# Fitting a nanobody to a mixed charged and hydrophobic surface

This site asks a binder to cover exposed hydrophobic side chains while satisfying the arginines among them, which are costly to bury without polar partners. It belongs to a Cyanophyceae protein, the cytotoxic translational repressor of a toxin-antitoxin stability system.

Target sequence: MSLEVRYARSFLIDLKNLEPSAYERVYDFIFTEFTDKWQMRSLPELRRLDNDGIFHRFTLDNYLIGIEIRGEIIKFLRVIPMPDV

Starting nanobody: QVQLVETGGGLVQPGGSLRLSCTASGFTSSNTEDNWVRQAPGKGLEWLSGILVKSGSISYADSVKGRFTISRDNAKNTLYLQMNSLQPDDTAVYFCARLPIEIFTRPGGPGLYWGQGTQVTVSS

In silico complex, binder last:
Amino acid sequence: MSLEVRYARSFLIDLKNLEPSAYERVYDFIFTEFTDKWQMRSLPELRRLDNDGIFHRFTLDNYLIGIEIRGEIIKFLRVIPMPDV
Amino acid sequence: QVQLVETGGGLVQPGGSLRLSCTASGFTSSNTEDNWVRQAPGKGLEWLSGILVKSGSISYADSVKGRFTISRDNAKNTLYLQMNSLQPDDTAVYFCARLPIEIFTRPGGPGLYWGQGTQVTVSS
Repeated sequence: MSLEVRYARSFLIDLKNLEPSAYERVYDFIFTEFTDKWQMRSLPELRRLDNDGIFHRFTLDNYLIGIEIRGEIIKFLRVIPMPDV
Repeated sequence: QVQLVETGGGLVQPGGSLRLSCTASGFTSSNTEDNWVRQAPGKGLEWLSGILVKSGSISYADSVKGRFTISRDNAKNTLYLQMNSLQPDDTAVYFCARLPIEIFTRPGGPGLYWGQGTQVTVSS
């Protein structure tokens, strides 16, 4: 079965609120790079966040991206900019 | 009033060791991932290690695996990073960061919490 990708409303809102350069970077990864050549094991710094193994997060540059995995469905939940230090 | 405070930074010679502490206060939930992150001069943020507070599950970045050890004293709500075999390229500001799991399960939930950072300098 192929992986089905979905996007939460909260993720789309987060994406719209990013500054233009951050929007482009995340958009290209999620809608172009990920769908073309990435698999789950290729997500950078992917980490399970709960005992049931449903919620995960990974890091893209300075952005933290949360996902929900249920069987063959991956749902993008949030994109959170990490602070500039 | 939610707060994370890092301590234990300083100047150390190459090959030396240092232990960082991060004390959390004002939090009511323990369903979090607690993390160490660093930023070297002129570089981006680098995630080093994380621990899931409820399960105790630990992970490390490849760059520090074997040299750094994350741990937690749940009674004191304190996160530790033991750093051994330090080298000049470990020089950075080190931050603790708390990620409430509900940030991903609840739209509009709380953000990522950060401390102020503590400077670690590895130099002869």

Every structure and effect described here comes from computational prediction, not measurement. Numbering is sequential along each chain and follows no antibody scheme. Swaps are made on the working design, the best so far, which at first is the starting nanobody.

## 1. E33D/I101W/T105Y

In CDR1, Glu33 forms salt bridges with target Arg47 and Arg57 and touches Leu49. In CDR3, Ile101 and Thr105 rest on target Leu49 and Phe55, respectively. The predicted effect on binding is strongly unfavorable. No reliable pose emerges, and the three swaps cannot be judged separately.

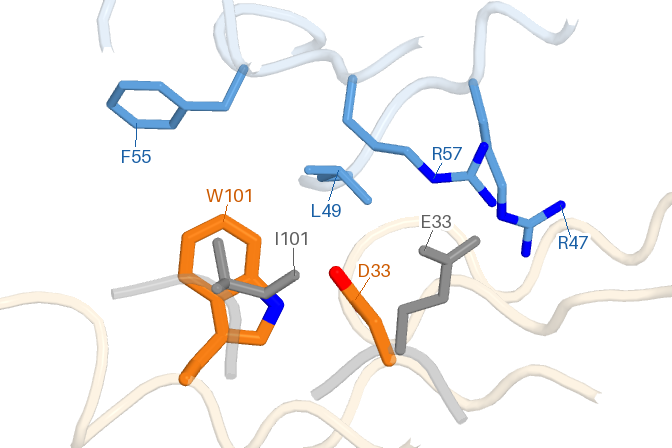
E33D/I101W overlaid on the earlier pose, with old side chains gray, new ones orange, and target Arg47, Leu49, Phe55 and Arg57 blue. Only one of the repeated predictions is pictured each time, with dashes for its possible hydrogen bonds; only those that persist from model to model count as bonds in the text.

## 2. E33Y/G50Y/S57D

All three positions meet target Arg47: Glu33 through its charge, and CDR2's Gly50 and Ser57 through backbone hydrogen bonds. The variant is predicted to engage the target far less strongly than the working design. It finds no convincing placement, perhaps because two tyrosines crowd the arginine.

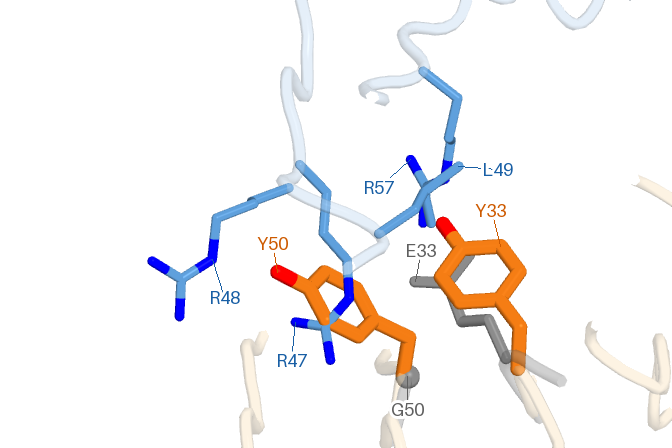
E33Y/G50Y overlaid on the earlier pose, beside target Arg47, Arg48, Leu49 and Arg57.

## 3. I101W

Ile101, lying against target Leu49, now changes alone. With I101W, the modelled binder holds the target less firmly. Its pose is uncertain, and I suspect the indole is too large for this space.

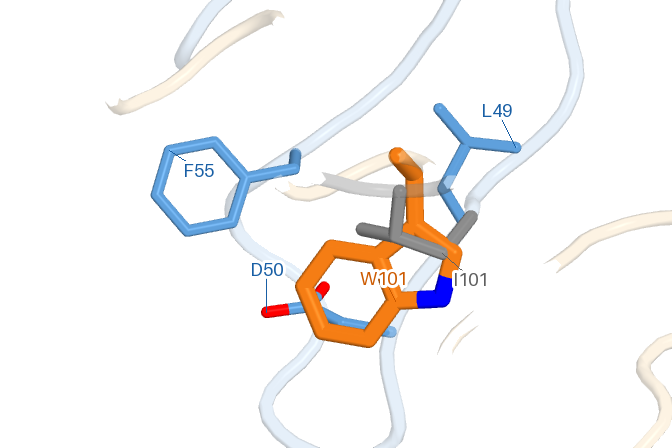
I101W beside target Leu49, Asp50 and Phe55.

## 4. S55D/I103A

Ser55 in CDR2 grazes target Asn51, while Ile103 in CDR3 touches target Ile80 and hydrogen-bonds through its backbone to Arg78. The prediction comes out better, and both swaps enter the working design.

Asp55 forms a salt bridge with target Arg48 and leans on Asn51, and Ala103 keeps the backbone bond. Binder Ser57 switches from target Arg47 to Arg48, which binder Leu52 also reaches. Framework Trp47 settles against target Arg47, while binder Glu33 retains only its bridge to Arg57. The new charge pair is a plausible cause, but neither swap is isolated.

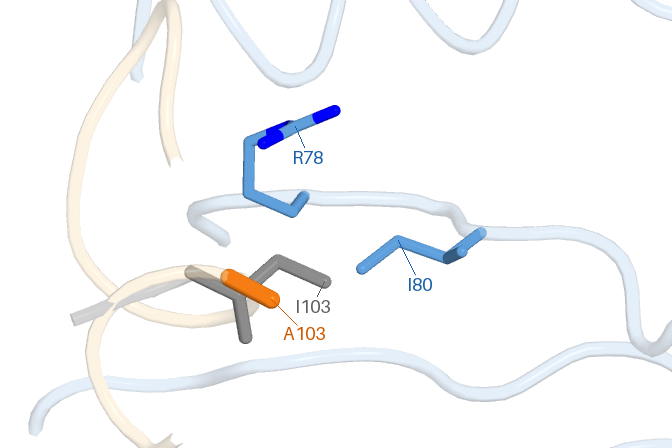
I103A beside target Arg78 and Ile80.

## 5. L52I/R106W

Leu52 in CDR2 lies across target Arg48 and Leu49, and the backbone of Arg106 in CDR3 bonds to target Arg78. The computed effect is unfavorable for binding. Ile52 reaches only Leu49, Trp106 merely brushes Arg78, and neighboring contacts shift. Either isoleucine's branching near the backbone or tryptophan's bulk could be responsible.

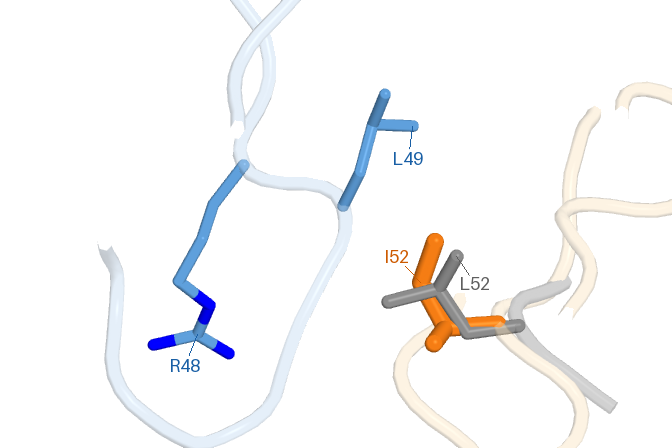
L52I beside target Arg48 and Leu49.

## 6. F104L

Phe104 in CDR3 sits among target Leu49, Arg57, Leu64, Gly66 and Ile80, mostly strand residues. The F104L variant is predicted to engage the target more strongly, and it becomes the working design. Leucine keeps the same partners, while binder Thr105 gains target Leu77 and binder Leu112 leaves Ile80. A smaller, more flexible hydrophobic group probably fits this patch more comfortably than a rigid ring.

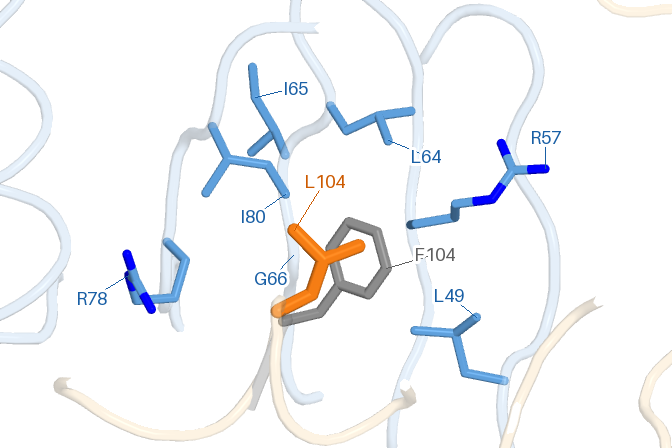
F104L among target Leu49, Arg57, Leu64, Gly66 and Ile80.

## 7. L52Y/I101M

Leu52 and Ile101 both touch target Leu49, and Leu52 also meets Arg48. With this pair, the binder is expected to hold far less firmly. There is no dependable pose to explain why, though a ring and a longer chain may overfill the space around Leu49.

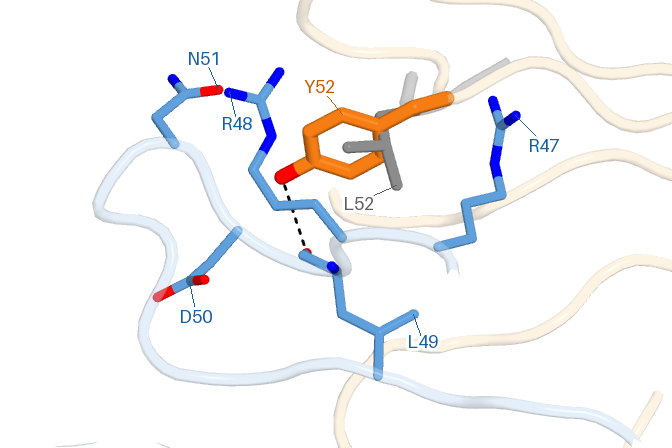
L52Y beside the target loop from Arg47 to Asn51.

## 8. D55K

Asp55 pairs with target Arg48 and rests on Asn51. For this charge reversal, the prediction is worse. Lys55 still touches Asn51, but the salt bridge goes, and binder Leu52 and Ser57 also lose Arg48. Repulsion between lysine and arginine is the likely reason.

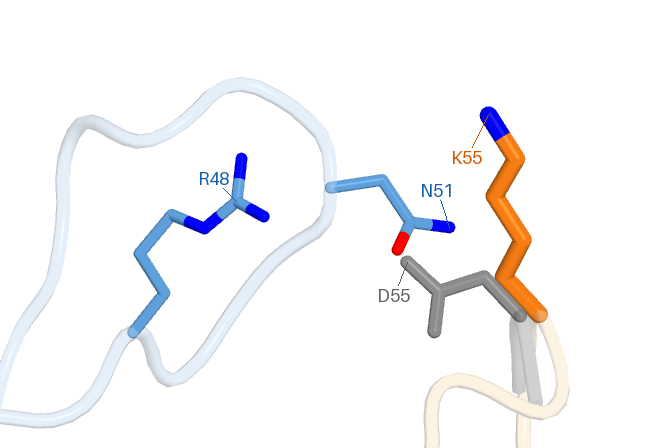
D55K beside target Arg48 and Asn51.

## 9. E33D/I101V

Glu33 bridges to target Arg57, Ile101 contacts target Leu49, and each swap removes one carbon. The predicted effect is strongly unfavorable, with no trustworthy pose. Since both residues keep their chemical character, reach may matter at one or both positions.

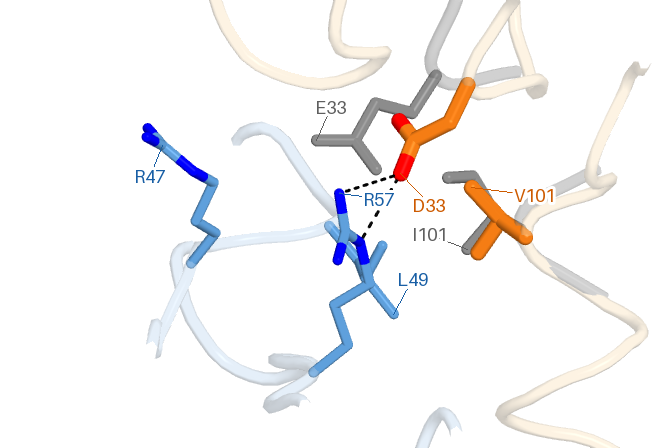
E33D/I101V overlaid on the earlier pose, beside target Arg47, Leu49 and Arg57.

## 10. L52D/A103R

Charges replace Leu52, which covers target Arg48 and Leu49, and Ala103, whose backbone bonds to target Arg78. The modelled variant engages far less strongly than the working design and adopts a different pose. Asp52 has no stable partner, while Arg103 hydrogen-bonds to target Tyr7 and the Ile30 backbone and lies against Phe31. These contacts apparently cannot make up for the original arrangement.

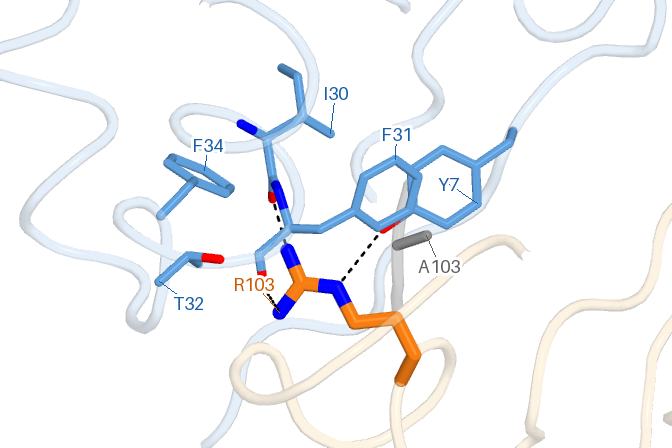
A103R near target Tyr7, Ile30 and Phe31, with the old binder overlaid on the new pose.

## 11. A103G/G109E

Ala103 makes its backbone bond to target Arg78, which Gly109, further along CDR3, only skims. With these swaps, the predicted hold is much weaker and the pose unresolved. Adding one glycine and removing another may disturb the loop's shape.

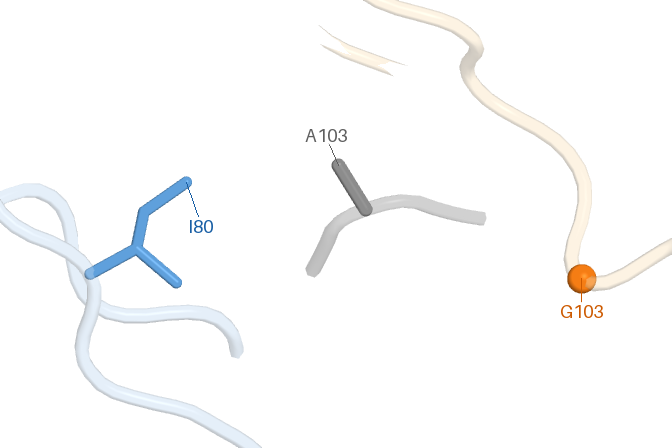
A103G overlaid on the earlier pose, beside target Ile80.

## 12. L52N/D55S

Leu52 covers target Arg48 and Leu49, while Asp55 pairs with Arg48 and touches Asn51. The computed result is far worse. Asn52 bonds to the Leu49 backbone and binder Asn35 to target Arg57, but Ser55 hardly reaches Asn51 and binder Ser57 releases Arg48. The new hydrogen bonds seem poor compensation for the lost packing and charge pairing.

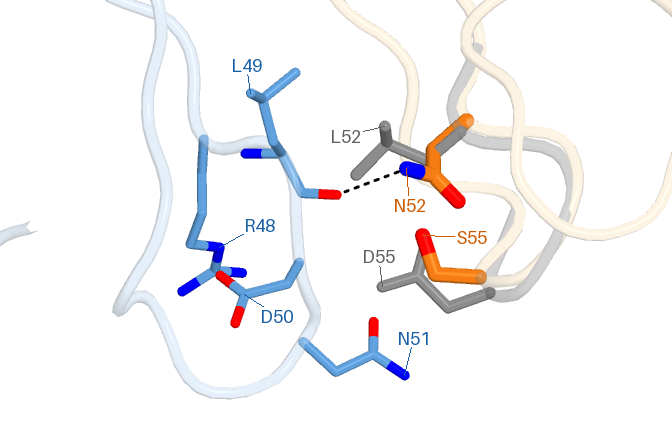
L52N/D55S beside target Arg48, Leu49, Asp50 and Asn51.

## 13. R106S/G108S/G109P

Arg106 bonds through its backbone to target Arg78, and both CDR3 glycines touch that residue lightly. The predicted effect is strongly unfavorable. Without a reliable pose, I can only suggest that this combination changes how the loop turns.

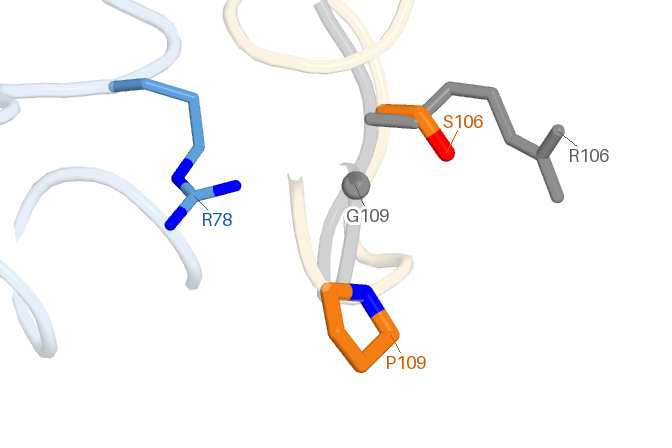
R106S/G109P beside target Arg78.

## 14. I58T

Ile58 in CDR2 makes no lasting contact with the target. The I58T variant is predicted to engage about as strongly as the working design, which stays unchanged. Thr58 also has no partner. Binder Leu45 loses target Met82 and binder Leu104 loses target Leu49, at no evident cost.

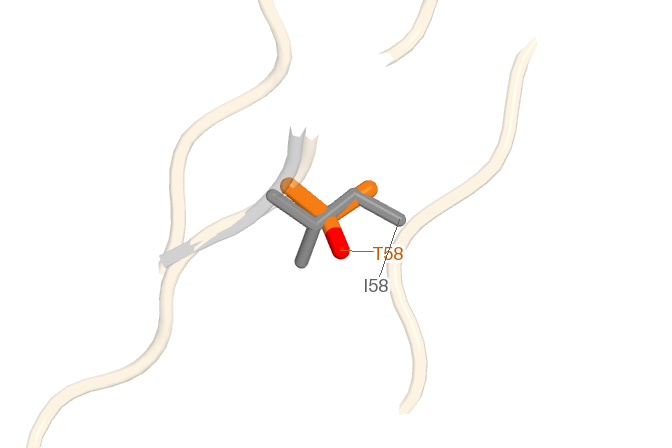
I58T, with no target residue close enough to draw.

## 15. G108S

Gly108 lies at the fringe of target Arg78. With G108S, the modelled binder holds about as firmly, and the swap is not kept. Ser108 makes no consistent contact and binder Leu45 loses target Met82, so little seems to depend on either interaction.

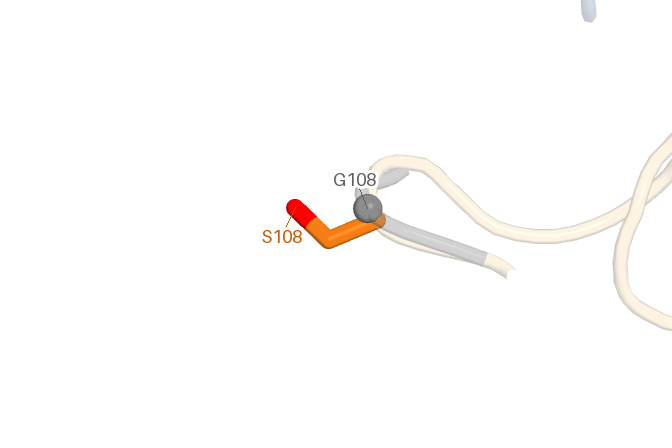
G108S, with no target residue within drawing range.

## 16. I101L

Ile101, against target Leu49, is swapped for its isomer. The prediction shows no real difference, so isoleucine stays. Leu101 keeps Leu49 and adds target Phe55, suggesting that the position tolerates different branching at the same size.

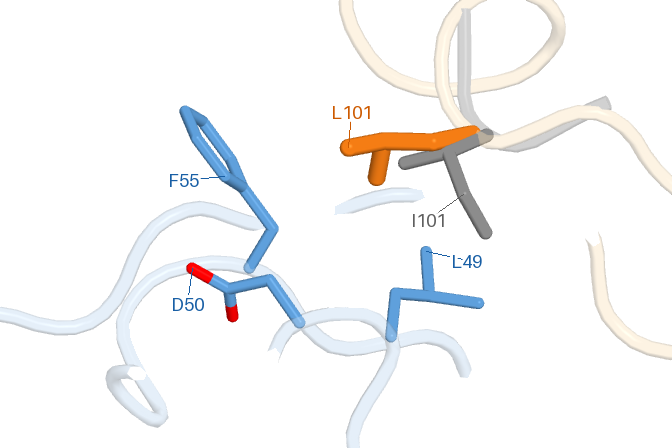
I101L beside target Leu49, Asp50 and Phe55.

## 17. I58T/R106S/G108S

Ile58 has no regular partner, Arg106 bonds to target Arg78, and Gly108 grazes it. The computed effect is roughly neutral, and the working design stands. Ser106 preserves the backbone bond, although binder Leu52 loses target Arg48. The Arg106 side chain therefore looks dispensable, and the loss in design 13 probably involves Pro109 in that particular sequence.

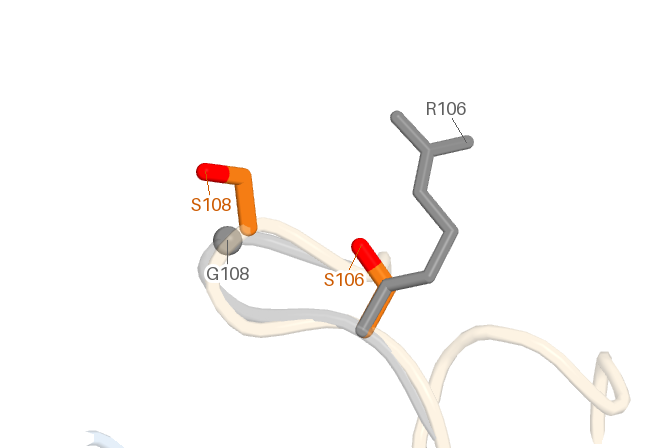
R106S/G108S, with no target residue near enough to show.

## 18. G108S/G109P/P110D

Gly108 and Gly109 skim target Arg78, while their CDR3 neighbor Pro110 has no stable contact. This variant is predicted to engage the target far more strongly, and all three swaps are kept.

Ser108 only brushes Arg78, and neither Pro109 nor Asp110 has a steady partner, so their own contacts do not explain the gain. Elsewhere, binder Leu112 gains target Leu64, and framework Trp114 bonds to the backbone of target Pro83. Binder Leu45 loses target Met82, and Asp55 loses its salt bridge to target Arg48.

Moving the proline one place earlier may reshape the end of CDR3, whereas design 13 has consecutive prolines at 109 and 110. G108S is neutral alone, but the shares of the other two swaps cannot be separated.

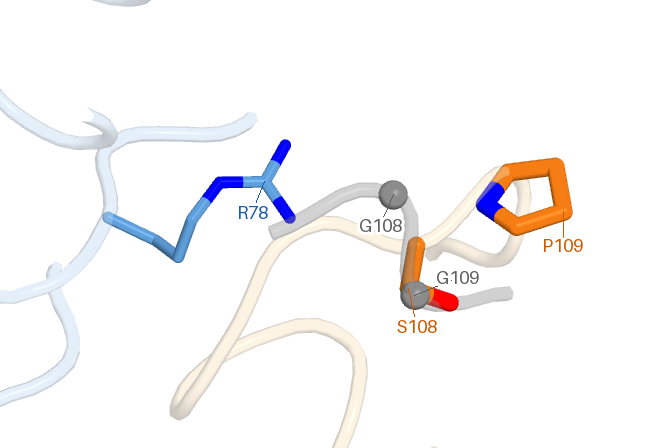
G108S/G109P beside target Arg78.

## The resulting nanobody

Design 18 is the best overall, carrying S55D/I103A/F104L/G108S/G109P/P110D. It is predicted to bind far better than the start, with a confidently modelled interface.

Final sequence: QVQLVETGGGLVQPGGSLRLSCTASGFTSSNTEDNWVRQAPGKGLEWLSGILVKDGSISYADSVKGRFTISRDNAKNTLYLQMNSLQPDDTAVYFCARLPIEALTRPSPDGLYWGQGTQVTVSS

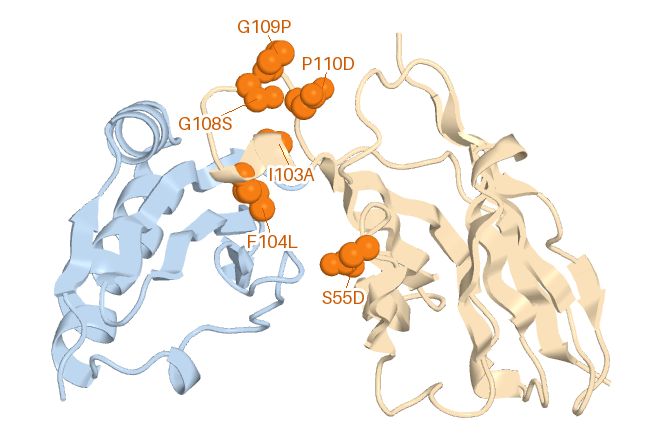
The final complex, with the target pale blue, the binder pale orange, and side chains that differ from the start as orange spheres.

## What this target wants

The predictions favor medium-sized aliphatic side chains around target Leu49. Leucine is preferred to phenylalanine at binder position 104, and isoleucine or leucine to tryptophan at 101. Leu52 looks worth keeping, as does Glu33 opposite target Arg57, though neither is ever swapped alone. Near target Arg48 and Asn51, position 55 favors aspartate over lysine, even though the final model has it hydrogen-bonded to the Asn51 backbone without the salt bridge.

Binder positions 103 and 106 hold target Arg78 through their backbones, so alanine and serine, respectively, can serve. Ser108, Pro109 and Asp110 are favored as a set, with the binder's hydrophobic Leu45, Phe95, Leu112 and Trp114 covering the target's C-terminal tail. The predictions argue against great bulk near Leu49 and positive charge at 55, and more tentatively against polar residues at 52 and consecutive prolines at 109 and 110.